The target is a UPF0033 domain-containing protein from unclassified Planctomycetota.

Target sequence: MDVVRVDLRGVPCPLNLVKAKLAIEKIPVGDILEIDLDGGEPIRNLPVSLGRQGQEILETTKHENHFSLKVRRRL

Starting nanobody, numbered sequentially along the chain: QVQLVESGGGLVQPGGSLRLSCAASGFTFSDADMNWYRQVPGQGLEWVTSILAKGMTFYADSVKGRFTVSRDNPKSTVSLQMNSLKPEDTGVYYCMAEPDIFSSDKHWGQGTQVTVSS

The two are predicted to dock like this:
């Protein structure tokens, strides 16, 4: 199982959700995508939106200047 | 080597129009997401618009209805039609290419100045 990263810092809604979905579609089902996000609306909303779409939200990590989100592709 | 060259900037009166172009080379243009950002005096970079490889477009609220982004894959160019320009649109406009959604490398042009003033 490989972990693939995508950097969505500086990317506003709804573009950040679209890019996250496209990235998830490019990895095998069962694999993990790690997403870098800004604080505020991105980290508040993206995990909820991806979870509602059926993906598995594994963890959210706060870093010094941003957040990261691990999502396993289920669909 | 990736190269992005913006053109089409200039001085225009409020309410006027400009069309920016970004000529790209050094990567598979049809696979890339293309973006426009601007540097407004006294502020950081502001995202303006994106056109994804598959053709979907996205706009900042401040430019919706006034700006239109398009791409010409055979010519490896992205264009930004800017209508109803306001003084607040003044800035240096940069083209940015993302050749691969997982790429850590974001490629930037040198910028083209847009000035909206009486």
């Amino acid at each position: 199982m490989d972990v693939v990263r995508v950097d969505l810092r500086g990317v506003p809604c709804p573009l950040n959700l679209v890019k996250a979905k496209l990235a998830i579609e490019k990895i095998p089902v069962g694999d993990i995508l790690e997403i870098d996000l800004d604080g505020g609306e991105p980290i508040r909303n993206l995990p909820v939106s991806l979870g509602r779409q059926g993906q598995e939200i594994l963890e959210t990590t706060k870093h010094e200047n941003h957040f990261s989100l691990k999502v396993r592709r289920r669909l | 080597q990736v190269q992005l060259v913006e053109s089409g900037g200039g001085l225009v009166q409020p309410g006027g129009s400009l069309r920016l172009s970004c000529a790209a080379s050094g990567f598979t243009f049809s696979d890339a997401d293309m973006n426009w950002y601007r540097q407004v005096p006294g502020q950081g970079l502001e995202w303006v618009t994106s056109i994804l490889a598959k053709g979907m477009t996205f706009y900042a609220d401040s430019v919706k209805g006034r700006f239109t982004v398009s791409r010409d894959n055979p010519k490896s160019t992205v264009s930004l039609q800017m209508n109803s320009l306001k003084p607040e649109d003044t800035g240096v406009y940069y083209c940015m290419a993302e050749p691969d959604i997982f790429s850590s490398d974001k490629h930037w042009g040198q910028g083209t100045q847009v000035t909206v003033s009486s």

All structures and changes in binding described here are computed, not measured.

## Design 1

With K to E at position 54, F to V at position 58 and K to R at position 106, the interface is predicted to strengthen. Binder E54 forms a salt bridge with target K26, where the lysine had no stable partner. Binder R106 turns a marginal contact into hydrogen bonding with the backbone of target D7 and R9, and V58 still covers target P14, L15 and V18. The polar gains may account for the result, although no mutation is isolated. All three are carried forward.

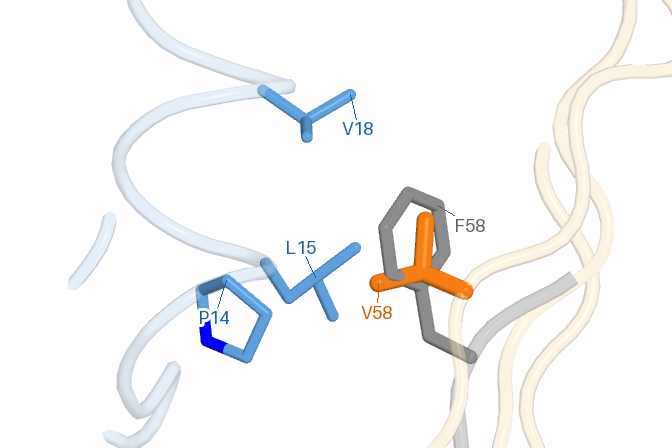
F to V at binder position 58 beside target P14, L15 and V18, with the old side chain gray, the new one orange and target residues blue. Only one of the repeated predictions is pictured each time, with dashes for its possible hydrogen bonds; the text follows the consensus of the predictions, so the two can differ.

## Design 2

Bearing S to L at position 50, the binder is predicted to bind far less strongly than the incumbent. Binder S50 in CDR2 rests against target L15, whereas the leucine variant cannot be placed reliably. A hydrophobic neighbour would ordinarily suit leucine, so the likely problem is lack of room.

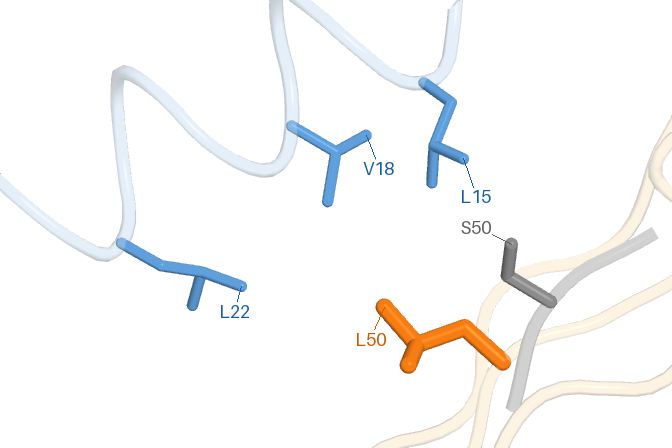
S to L at binder position 50, with target L15, V18 and L22.

## Design 3

With N to S at position 35, F to I at position 102 and S to A at position 104, predicted binding falls steeply. In the incumbent, F102 of CDR3 lies against target V4, A23 and K26, while binder N35 and S104 make only glancing contacts. The variant has no dependable binding geometry. Loss of the aromatic ring is a plausible cause, but the effects cannot be separated.

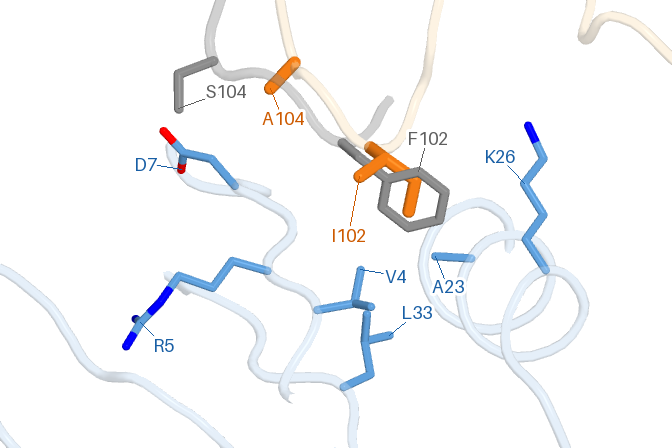
F to I at binder position 102 and S to A at position 104, with target V4, D7, A23 and K26.

## Design 4

For N to D at position 35 and E to T at position 98, the prediction is enhanced binding. Binder T98 gives up the glutamate's salt bridge to target K19, and D35, like the asparagine, only grazes target L15 and K19. Binder D33, already paired with that lysine, now also packs against it. Relocating a negative charge may suit the lysine's surroundings, though the contacts do not clearly explain the gain. This design becomes the incumbent.

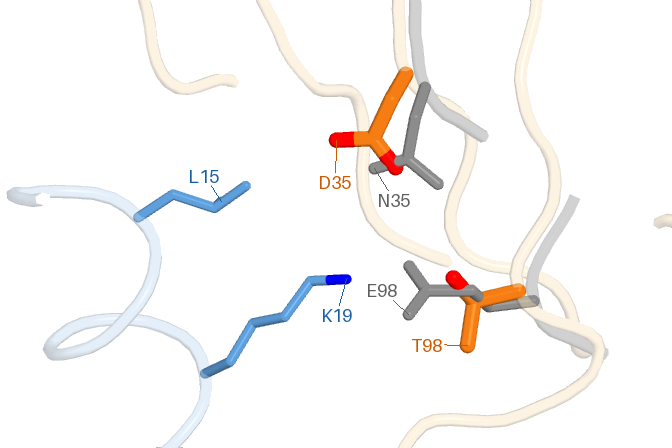
N to D at binder position 35 and E to T at position 98, with target L15 and K19.

## Design 5

With F to N at position 102 and R to G at position 106, the interface is expected to become much weaker. The mutations remove both the ring lying on target V4, A23 and K26 and the side chain that hydrogen-bonds to the backbone of target D7. No credible complex emerges, and either loss could be responsible.

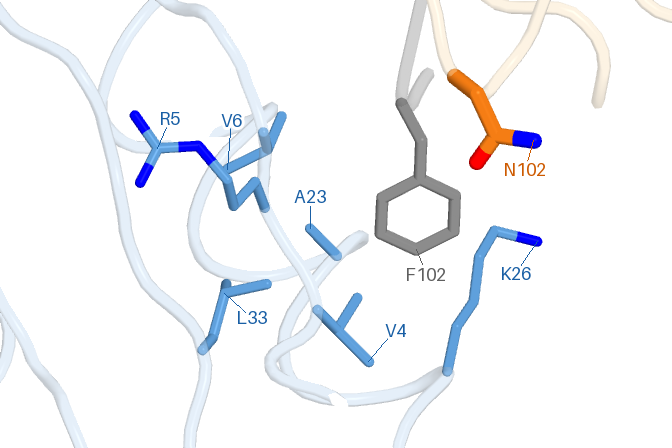
F to N at binder position 102, overlaid on the incumbent's pose, with target V4, A23 and K26.

## Design 6

Bearing R to F at position 106 alone, the binder has much lower predicted affinity. Phenylalanine cannot donate the hydrogen bond that arginine makes to the backbone of target D7, and the variant's placement is uncertain. This suggests that the CDR3 position needs a polar donor or positive charge, which bulk cannot replace.

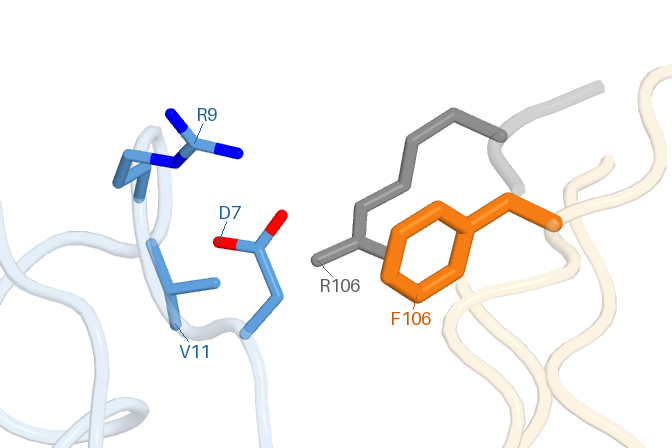
R to F at binder position 106, with target D7, R9 and V11.

## Design 7

After D to I at position 33, E to F at position 54 and F to H at position 102, computed binding drops sharply. The binder loses the acids that pair with target K19 and K26, and a more polar ring replaces the one beside target V4 and A23. Each change could be costly, but no reliable structure is available to show the new contacts.

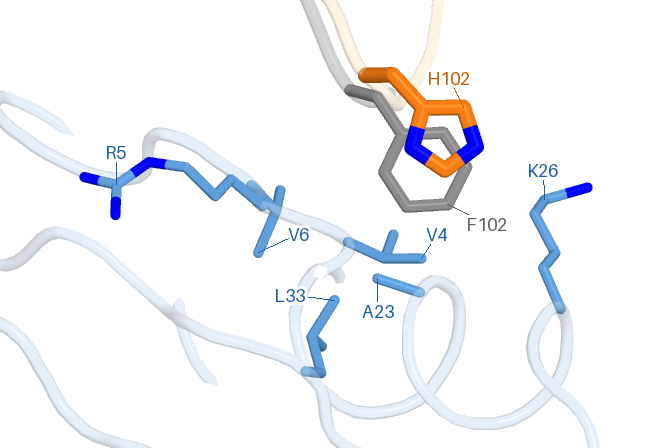
F to H at binder position 102, overlaid on the incumbent's pose, with target V4, A23 and K26.

## Design 8

For F to S at position 102, the prediction is greatly reduced binding. Serine abandons the packing on target V4, A23 and K26 and merely brushes target R5 and V6. Binder I101 gains a backbone hydrogen bond with target D7 and contact with target L8, while binder S104 loses its hydrogen bond to that aspartate. CDR3 appears to shift without compensating for the missing hydrophobic anchor.

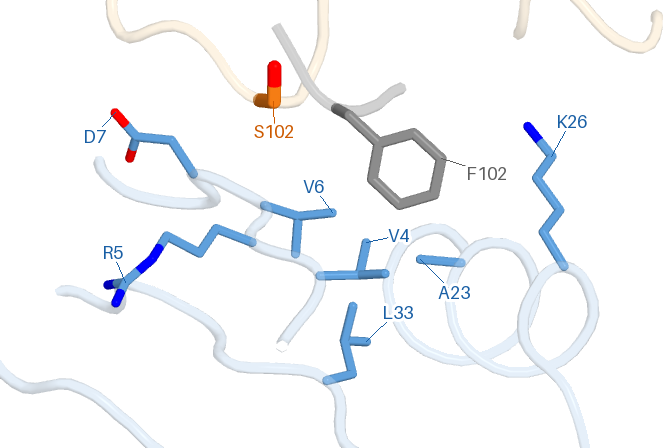
F to S at binder position 102, with target V4, R5, V6, D7, A23 and K26.

## Design 9

With S to T at position 50, L to F at position 52 and R to F at position 106, the modelled interface becomes far weaker. Both CDR2 mutations add bulk near target L15, and no well-defined complex results. The mutation at 106, which removes the bond to target D7, is damaging by itself in design 6, so little can be inferred about the other two.

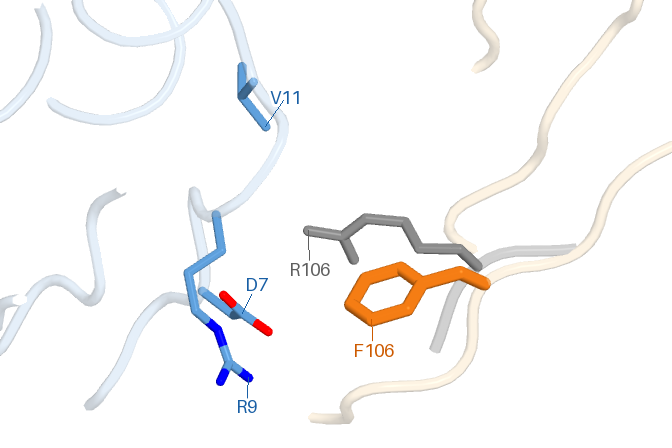
R to F at binder position 106, overlaid on the incumbent's pose, with target D7, R9 and V11.

## Design 10

Bearing L to I at position 52, E to M at position 54 and S to G at position 104, the binder is predicted to bind less strongly. Binder I52 gains packing on target L22, and binder D35 pairs with target K19. However, M54 loses the salt bridge to target K26 and G104 the hydrogen bond to target D7. These polar losses seem to outweigh the gains.

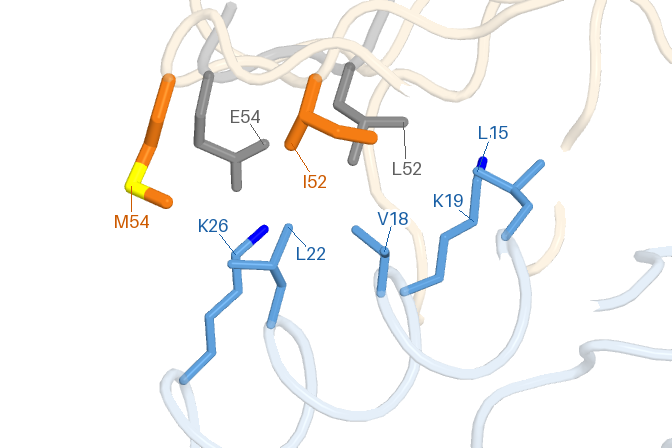
L to I at binder position 52 and E to M at position 54, with target K19, L22 and K26.

## Design 11

After D to S at position 35 and S to T at position 103, predicted binding goes down markedly. Binder D35 only skims target L15 and K19, binder S103 has no persistent partner, and the variant cannot be positioned with confidence. These contacts do not explain so large a loss, although removing negative charge near target K19 may contribute.

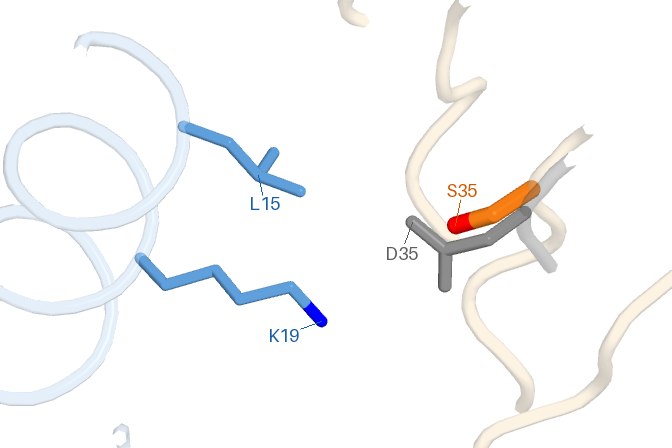
D to S at binder position 35, with target L15 and K19.

## Design 12

For S to V at position 50 and F to E at position 102, the prediction is severely reduced binding. Valine enlarges the residue against target L15, and glutamate replaces the ring on target V4, A23 and K26 with a charge. No trustworthy arrangement is found, consistent with the sensitivity of both positions in designs 2 and 8.

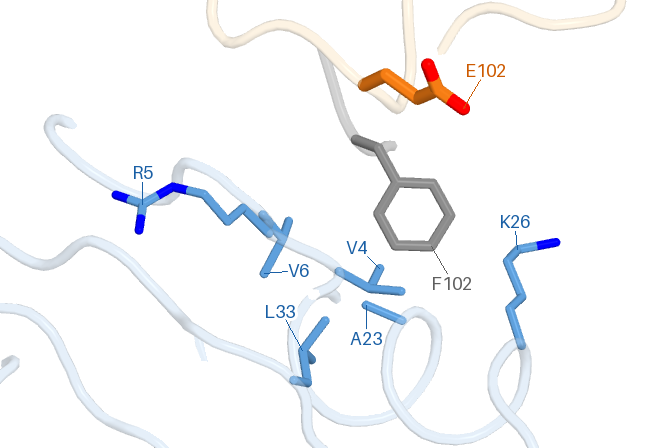
F to E at binder position 102, overlaid on the incumbent's pose, with target V4, A23 and K26.

## Design 13

With M to I at position 56, the interface is predicted to become stronger. The CDR2 methionine scarcely reaches target V18, whereas isoleucine sits against target L22, and binder D35 gains a salt bridge to target K19. The branched, less flexible side chain probably fits this hydrophobic helix face better. The mutation is retained in the new incumbent.

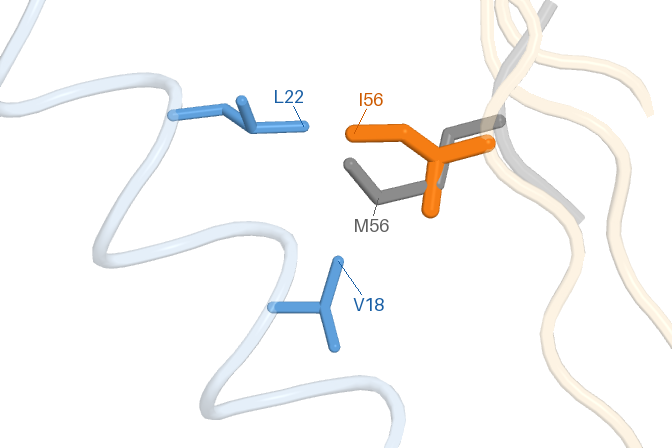
M to I at binder position 56, with target V18 and L22.

## Design 14

Bearing I to V at position 101, the binder has essentially unchanged predicted affinity. Isoleucine makes only light contact with target R5, V6, A23 and K26, and valine is similarly loose against V6 and K26. Shortening the side chain presumably costs little because it is not tightly packed. The incumbent stands.

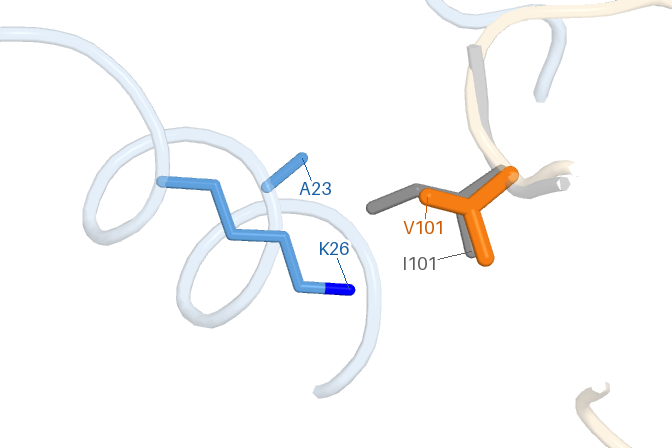
I to V at binder position 101, with target A23 and K26.

## Design 15

After I to W at position 101, computed binding stays about level. Tryptophan settles onto target V4, A23 and K26, but binder F102 loses its packing on the first two, and binder D35 its salt bridge to target K19. One ring seems to take over the other's surface with no net benefit. The incumbent keeps I101.

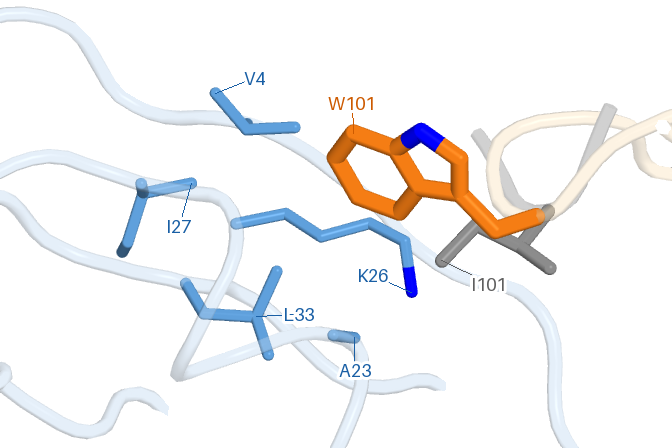
I to W at binder position 101, with target V4, A23, K26, I27 and L33.

## Design 16

For V to K at position 58 and I to T at position 101, the prediction is much reduced binding. Binder K58 keeps contact with target L15 but loses V18. Binder T101 packs against target A23 and K26 and hydrogen-bonds to the latter, yet binder W47, F102 and S104 lose interactions with target P14, A23 and D7, respectively. A charge on the hydrophobic helix face is a plausible liability, though neither mutation is tested alone.

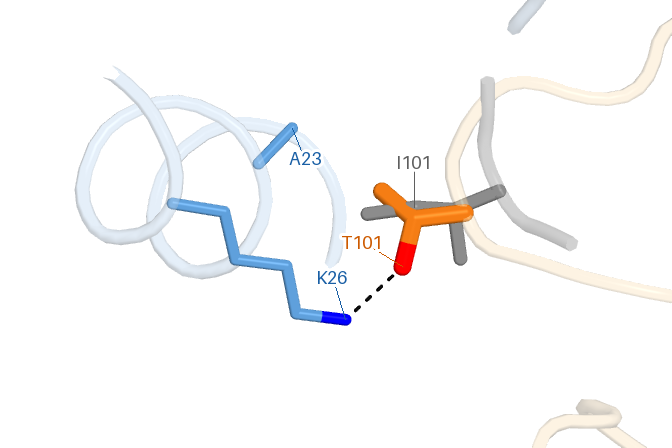
I to T at binder position 101, with target A23 and K26.

## Design 17

With D to S at position 100, I to W at position 101 and D to E at position 105, the interface is expected to strengthen. Binder W101 again covers target V4, A23 and K26, displacing binder F102 from target V4. Positions 100 and 105 have no lasting target contact before or after. Since tryptophan alone is neutral, the contacts leave the gain unexplained; altered CDR3 shape or charge may contribute. All three mutations enter the incumbent.

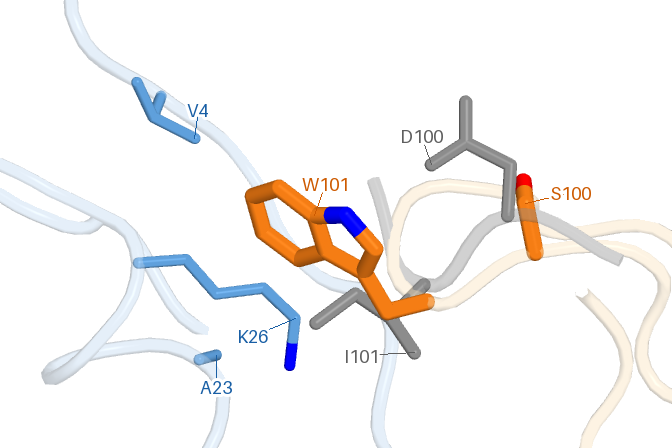
I to W at binder position 101 and D to S at position 100, with target V4, A23 and K26.

## Design 18

Bearing E to M at position 54, I to M at position 56 and S to R at position 104, the binder is predicted to bind far more weakly. The methionines give up the salt bridge to target K26 and close packing on target L22. Where serine hydrogen-bonds to target D7, binder R104 forms salt bridges with target D7 and D36 but also approaches target R5 and R9. Repulsion from these arginines may compound the CDR2 losses.

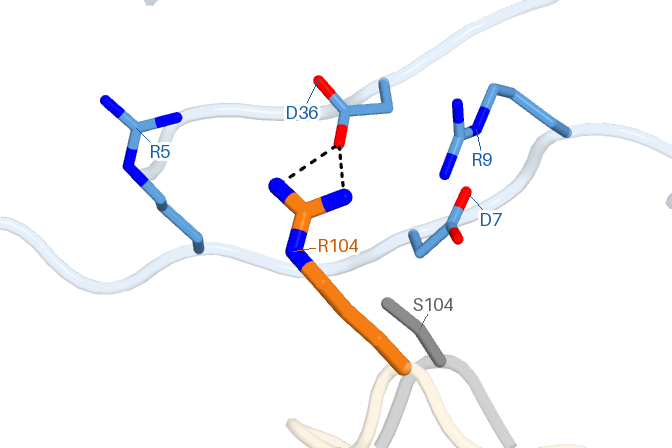
S to R at binder position 104, with target R5, D7, R9 and D36.

## Design 19

After L to I at position 52, F to P at position 102 and S to Q at position 104, predicted binding declines steeply. In the incumbent, L52 lies against target K19, S104 hydrogen-bonds to target D7, and F102 now only grazes target R5. Proline may distort CDR3 and glutamine may not fit the serine's space, but the variant's geometry is too uncertain to tell.

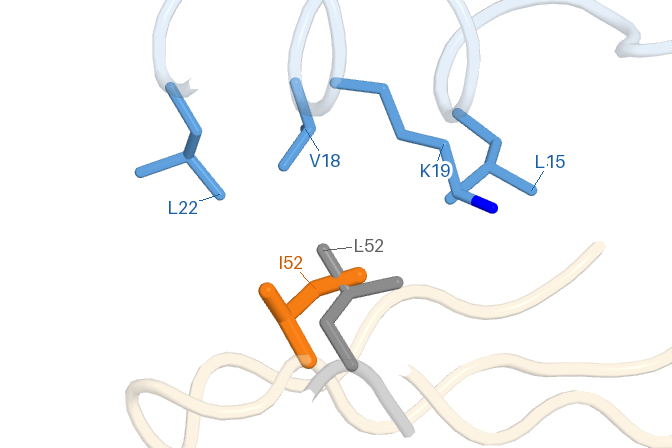
L to I at binder position 52, with target L15, V18, K19 and L22.

## Final design and target preferences

Design 17 is the best overall, combining the mutations of designs 1, 4, 13 and 17. Its interface is modelled with confidence, and it is predicted to bind far better than the starting nanobody.

Final sequence: QVQLVESGGGLVQPGGSLRLSCAASGFTFSDADMDWYRQVPGQGLEWVTSILAEGITVYADSVKGRFTVSRDNPKSTVSLQMNSLKPEDTGVYYCMATPSWFSSERHWGQGTQVTVSS

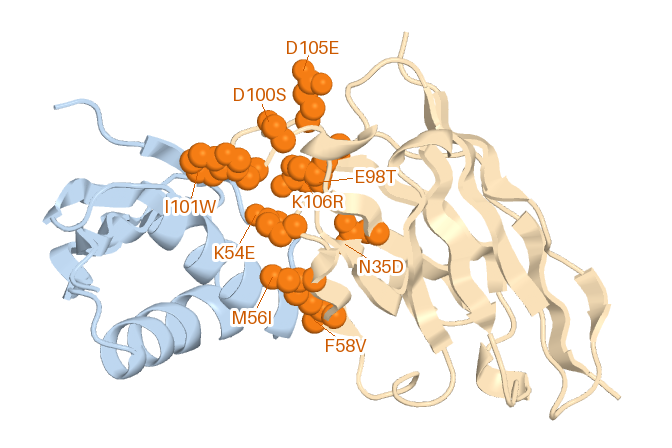
The final complex, with the target pale blue, the binder pale orange and side chains that differ from the start as orange spheres.

The predictions favor hydrophobic cover for target P12, P14, L15, V18 and L22, supplied by binder W47 in the framework and the branched I56 and V58 in CDR2, alongside a small serine at position 50. They also favor acids facing the helix lysines. Binder D33 pairs with target K19, with binder L52 and D35 close by, and binder E54 pairs with target K26.

In CDR3, the preferred designs place an aromatic ring on target V4, A23 and K26, from either F102 or W101 of the binder. They engage target D7 through the small hydroxyl side chain of binder S104 and a hydrogen bond from binder R106 to the target backbone.

The clearest changes to avoid are leucine at binder position 50, phenylalanine at 106, and serine at 102 while that position supplies the ring. Removing the acids at 33, 35 or 54, or adding positive charge at 58 or 104, also accompanies weaker predicted binding, although that evidence comes only from combined mutations.